User: The target is Transcriptional regulatory protein, C-terminal domain protein, from Eubacteriales.

Target sequence: MSNAIALQETFVTESKPRTYPLLRRASRKLTEFRFKDLFIDLRAHRVFRQEEEVALTPREYALLETLVRNRNIALTRSQLLTDAWGYDYIGESRTVDVHINRVRRKLGLEQEIQTVFKVGYRLNTRGLL

Starting minibinder: EPELTPEERLLILAFDLFGRVMKRKFDADSPEGIRLFKDFDKSILNPKKIPAAVAYLRRLLAQ

Predicted structure:
């Protein structure tokens, strides 16, 4: 049984962005993530940089996990708010920008968490762009 | 959730001003709009540059 099949079932909503996030959602079963000097235990919600644990608030962790599970896909601020704050969040949308900045700095991901003009944010794990 | 720092409050102001500039002064798809975005994006990565970015955006709105 492949994770791609289970993640394809999350593809069913046509209201989702045309960036084809359905295929990228194959990583929703991911339990660990390793990238550069980072290790993320997605079951335990714990993040390590150079083998030392990094303290993230619940919002910072939720934002990071959303970017990781949708790596290389540009996510809108609305999608980030929904996934990390909840779909009924009523508040300042610029909180996403603040939290992106916090996560970038805590993990040294200023170049990898990219601002995508007129869209939102993307975690780029491919290194050449 | 931690309270916003003075720097983070300034960052929010910078994003608000940037949005106003892009709405009033530029076609966002133009080369000029794209260049302004790239300069803004670089500026906000360095907290020490945020005050200057705010000042510059205010000057653009005043024109």
């Amino acid at each position: 049984m492949s994770n791609a099949i289970a993640l394809q079932e999350t593809f069913v909503t046509e209201s989702k962005p045309r960036t084809y996030p359905l295929l990228r959602r194959a990583s929703r079963k991911l339990t660990e993530f390793r990238f550069k000097d980072l290790f993320i235990d997605l079951r335990a919600h714990r993040v390590f940089r150079q083998e030392e644990e990094v303290a993230l608030t619940p919002r910072e962790y939720a934002l990071l996990e959303t970017l990781v599970r949708n790596r290389n896909i540009a996510l809108t601020r609305s999608q980030l708010l929904t996934d990390a704050w909840g779909y009924d969040y009523i508040g300042e949308s610029r909180t996403v920008d603040v939290h992106i900045n916090r996560v970038r700095r805590k993990l040294g991901l200023e170049q990898e968490i990219q601002t995508v003009f007129k869209v939102g944010y993307r975690l780029n794990t491919r290194g050449l762009l | 959730e931690p309270e916003l720092t003075p720097e983070e409050r300034l960052l929010i102001l910078a994003f608000d001003l940037f949005g106003r500039v892009m709405k009033r002064k530029f076609d966002a798809d133009s080369p000029e709009g794209i260049r302004l975005f790239k300069d803004f994006d670089k500026s906000i990565l360095n907290p020490k540059k945020i005050p200057a970015a705010v000042a510059y955006l205010r000057r653009l709105l005043a024109q």

Reply: Every structure and outcome here comes from a computed prediction of the interface, not from measurement.

User: What do E7D and F37A do to the binder?

Reply: The pair scores below the starting design, which remains the template for further edits. Binder E7 forms a salt bridge with target R105, and F37 rests against target T115 and F117. The variant cannot be placed reliably, and either shortened side chain could be responsible.

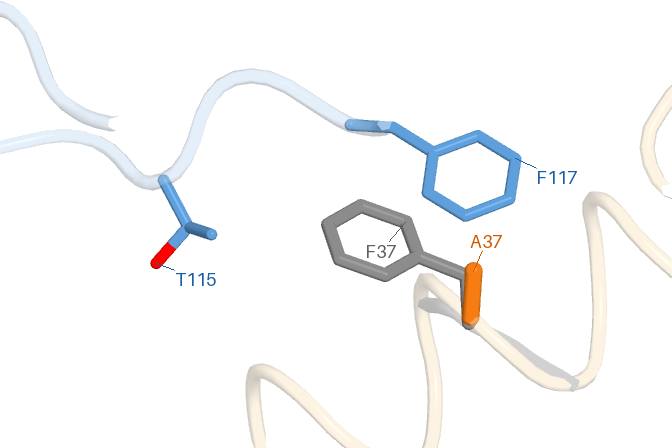
F37A overlaid on the earlier pose, with the old side chain gray, the new one orange and target T115 and F117 blue. The close-ups each come from a single predicted structure, whose polar contacts are dashed; the text goes by what most predictions agree on, which may be fewer bonds.

User: What about L45K in helix 2?

Reply: It scores above the template and is carried forward. Leucine touches target R104 and E110. Lysine still lies along R104 and adds a hydrogen bond to the E110 backbone, which may outweigh having two positive charges close together.

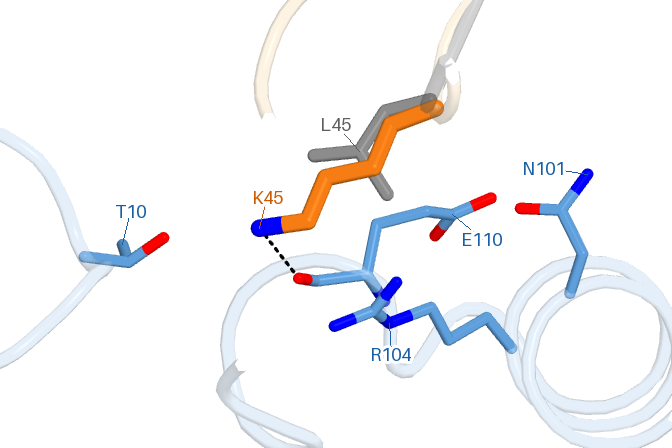
L45K near target T10, N101, R104 and E110, with the old binder overlaid on the new pose.

User: And L4F with F15L?

Reply: This step scores above the template, so both edits are kept. In the binder's opening loop, L4 only grazes target V98 and R102, whereas F4 settles against E92, T95 and V98. In helix 1, L15 retains contact with target R94 and D97, though here without the backbone hydrogen bond to R94. The binder shifts: its D16 gains a salt bridge to target R94, while its E1 and P2 lose target H99 and T57, respectively. Neither edit can be credited alone.

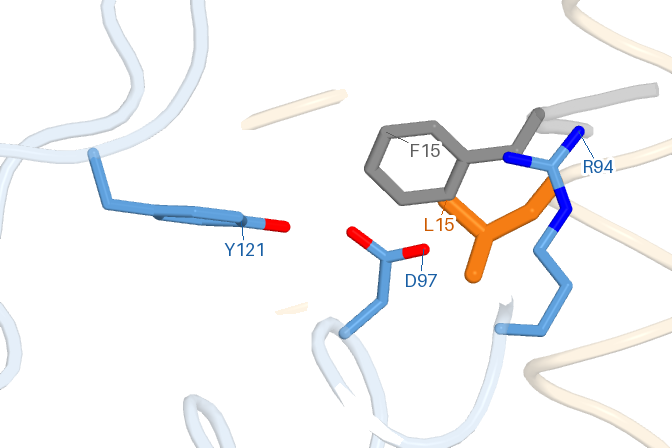
F15L beside target R94, D97 and Y121.

User: How does L15Q fare?

Reply: Glutamine scores below the template's leucine. It still meets target R94 and D97, but binder D16 loses its salt bridge to R94. A nonpolar neighbor may help position that arginine.

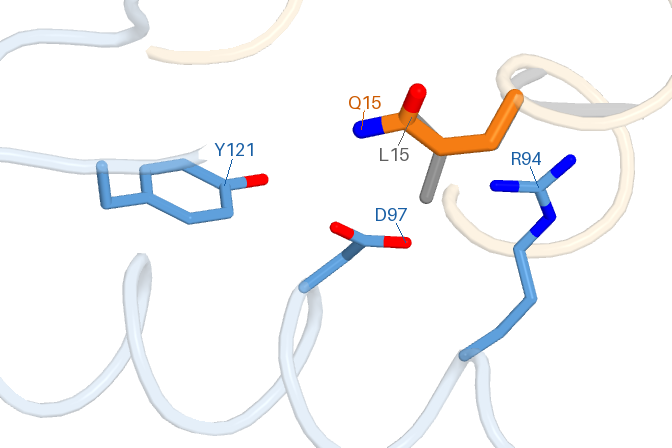
L15Q beside target R94, D97 and Y121.

User: What happens with E8Y and D41E?

Reply: Together they score far below the template. Binder E8 touches target V98 and pairs with R102, while binder D41 hydrogen-bonds to target T115. With no dependable placement for the variant, lost charge at position 8 and extra length at 41 are both possible causes.

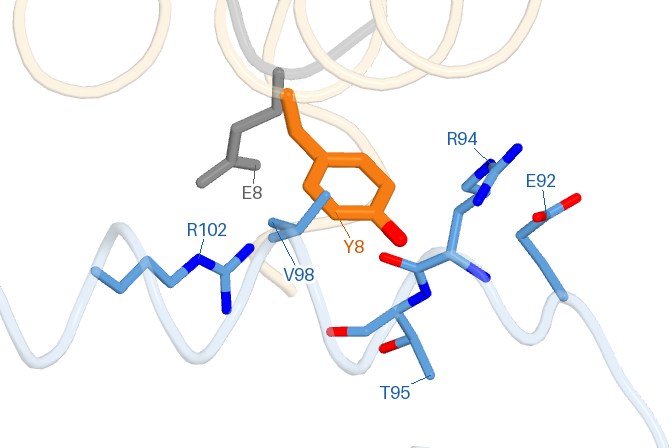
E8Y overlaid on the earlier pose, near target E92, R94, T95, V98 and R102.

User: What does L15R do?

Reply: It scores far below the template. Leucine sits against target R94 and D97, while the variant's position is uncertain. A long, positive side chain may be repelled by R94, despite the acid nearby.

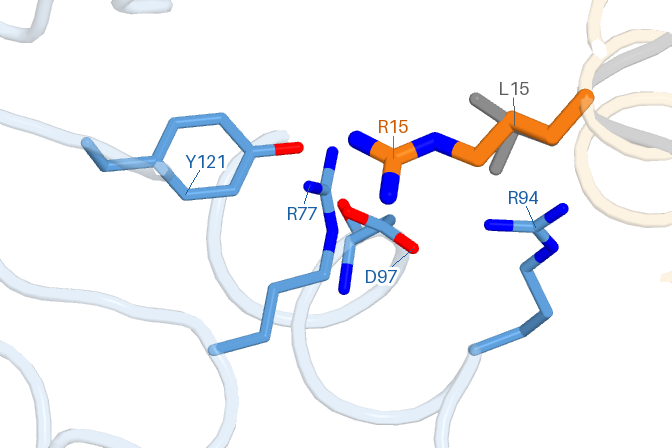
L15R overlaid on the earlier pose, near target R77, R94, D97 and Y121.

User: How about F37M with P47W?

Reply: The result scores far below the template. M37 keeps target F117 but loses T115, while W47 in helix 3 reaches target N101 as well as R105. The binder moves, separating its E7 from target R105 and its M22 and A28 from target F117. Those losses may explain the drop, but either edit could cause them.

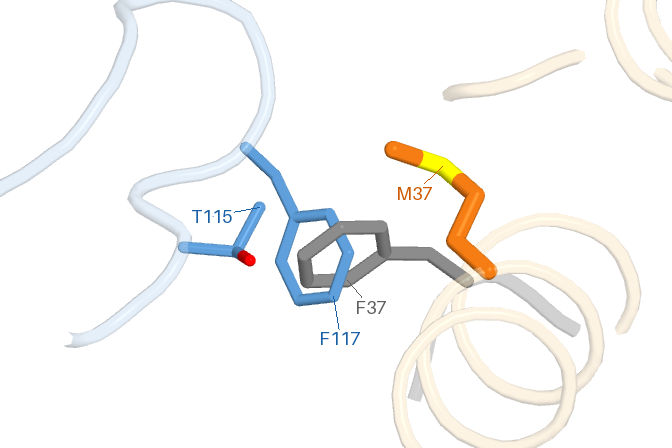
F37M beside target T115 and F117.

User: And D41F?

Reply: Phenylalanine here scores far below the template. It cannot reproduce aspartate's hydrogen bond to target T115, and no reliable arrangement emerges. A bulky, nonpolar ring probably fits this polar site poorly.

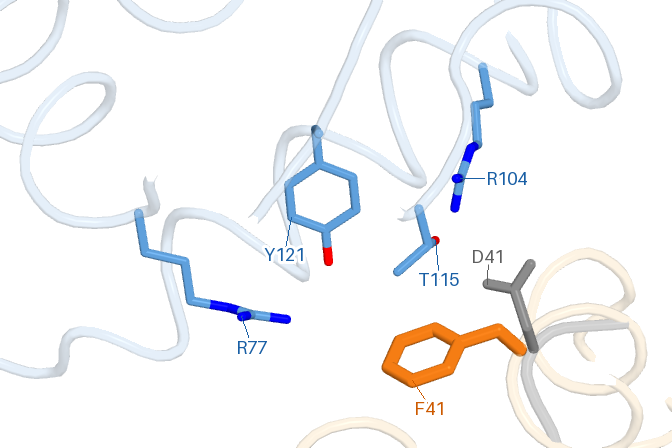
D41F overlaid on the earlier pose, near target R77, R104, T115 and Y121.

User: What comes of K38E?

Reply: It scores about level with the template and is not kept. Neither side chain at this helix 2 position touches the target consistently, which may be why reversing the charge matters little.

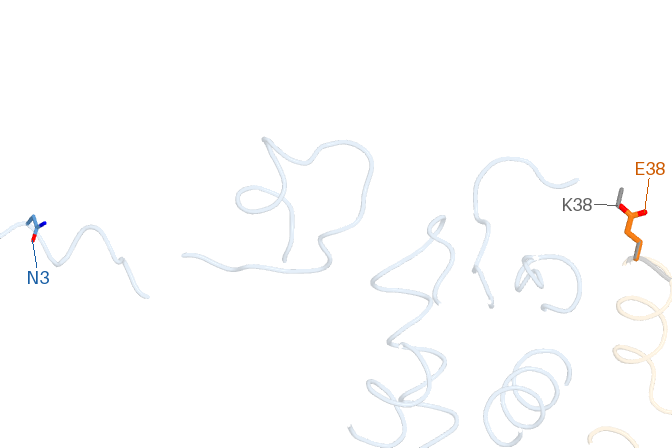
K38E with target N3.

User: What about D29Y and P47Y?

Reply: They score about the same as the template, which stays unchanged. Binder loop residue D29 only brushes target K118 here, and tyrosine makes fuller contact. Y47 leans on target R105, as proline does. The added bulk brings no net gain.

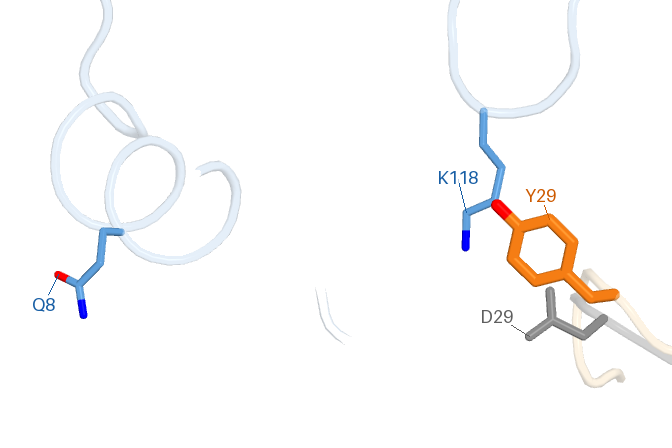
D29Y near target Q8 and K118.

User: How does K38N do?

Reply: It roughly ties with the template, so K38 stays. Like lysine, asparagine makes no lasting contact with the target.

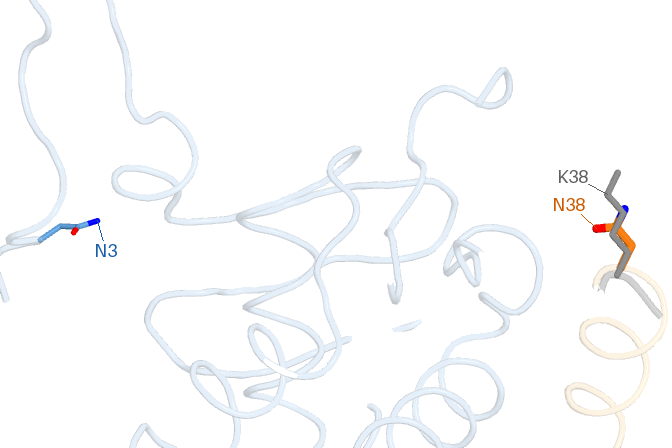
K38N with target N3.

User: And L11E with A28I?

Reply: This combination scores below the template. E11 keeps leucine's contacts with target V98 and N101 and adds a hydrogen bond to N101. I28 reaches target K118 in addition to F117. However, binder E7 loses its salt bridge to target R105, and binder K45 no longer nestles against target E110. A charge beside nonpolar V98 may be costly, though this step does not separate the edits.

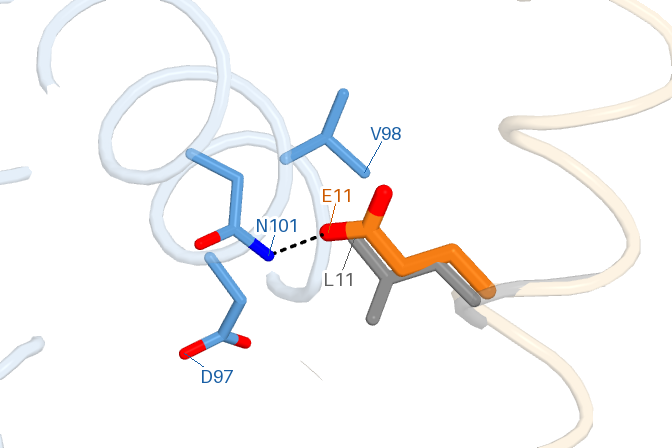
L11E beside target D97, V98 and N101.

User: What does G19D do?

Reply: It scores above the template and joins it. Glycine at this helix 1 position has no steady partner, whereas aspartate forms a salt bridge with target R94. Offering that arginine another acid, alongside binder D16, likely explains the gain.

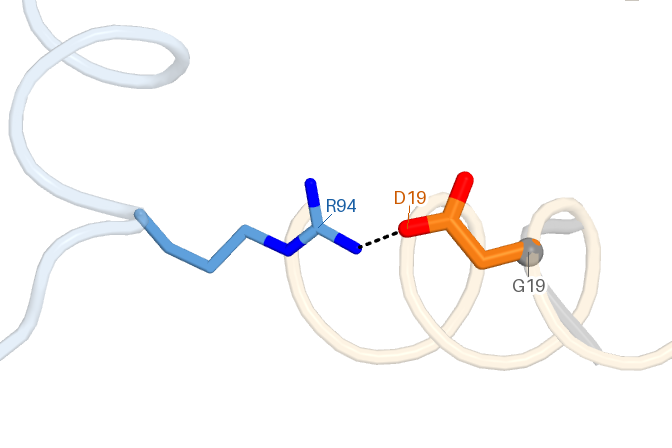
G19D beside target R94.

User: How about E8D?

Reply: The variant scores on a par with the template, which retains E8. Both acids touch target V98 and pair with R102, so a shorter side chain seems tolerable when the charge remains.

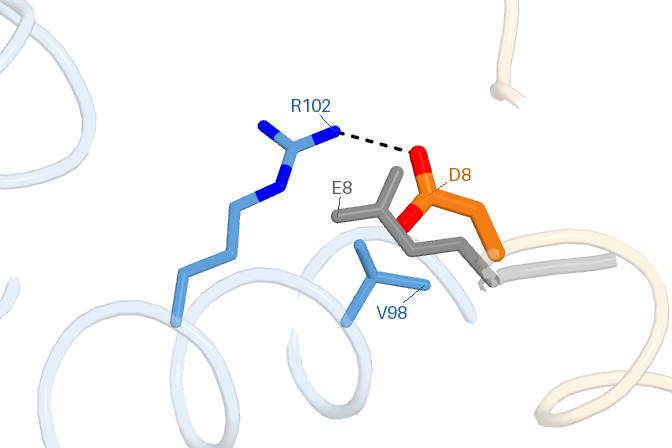
E8D beside target V98 and R102.

User: What happens with D41N?

Reply: It scores far below the template. Asparagine keeps the hydrogen bond to target T115 and rests against it, but binder K45 loses contact with target R104. The contacts alone hardly explain so large a drop. Aspartate's charge may help K45 and R104 sit together.

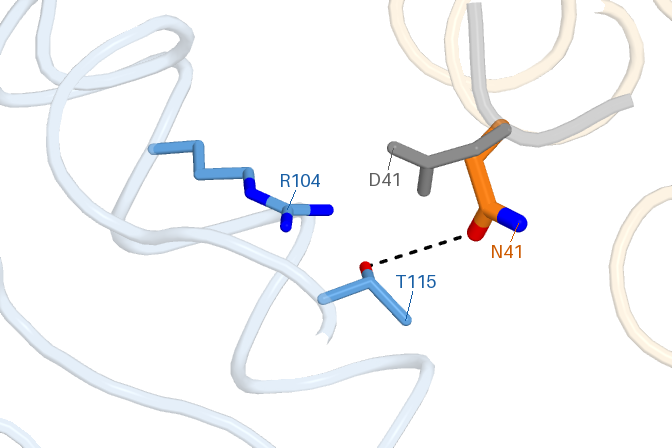
D41N beside target R104 and T115.

User: And E8L?

Reply: Leucine scores far below the template's glutamate, which touches target V98 and pairs with R102. The variant has no trustworthy placement. Since aspartate is tolerated and the step containing tyrosine also falls sharply, negative charge appears important here.

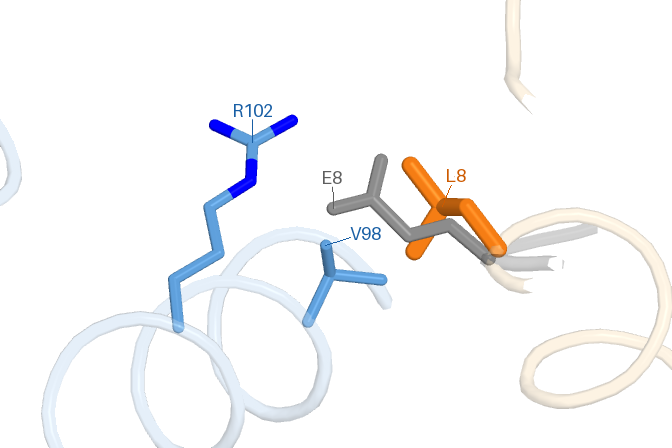
E8L overlaid on the earlier pose, near target V98 and R102.

User: Which design scores highest overall?

Reply: The template carrying L4F, F15L, G19D and L45K scores far above the start, with a confidently predicted interface.

Its sequence: EPEFTPEERLLILALDLFDRVMKRKFDADSPEGIRLFKDFDKSIKNPKKIPAAVAYLRRLLAQ

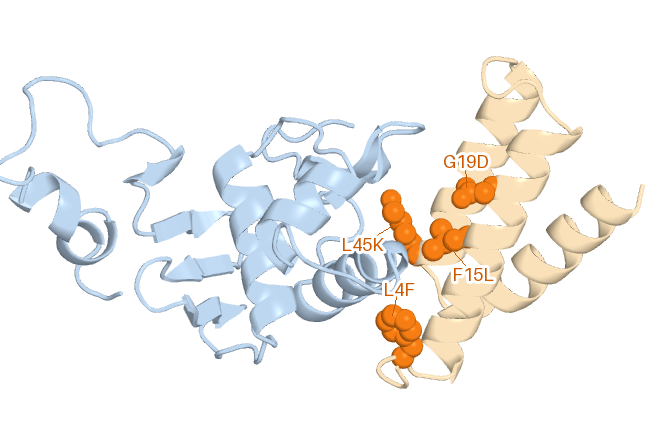
The whole final complex, with the target pale blue, the binder pale orange and side chains that differ from the start as orange spheres.

User: What does this target want from a binder?

Reply: The predictions favor nonpolar contacts bordered by acids. Binder F4, L11 and I12 cover target V98, with binder L15 against target R94 and D97. Binder F18, M22, A28 and F37 gather around target F117. Among the binder's acids, E7 pairs with target R105, E8 or D8 with R102, D16 and D19 with R94, and D29 with K118. In helix 2, aspartate is favored at 41, facing target T115, and lysine at 45, reaching the target's E110 backbone.

The predictions disfavor removing the charge at binder position 8 or 41, or putting glutamine or arginine at 15. Replacing F37 or charging position 11 also looks risky, though that evidence comes only from paired edits. Position 38 appears tolerant, while the chemistry of side chains facing the target's arginines seems to need the most care.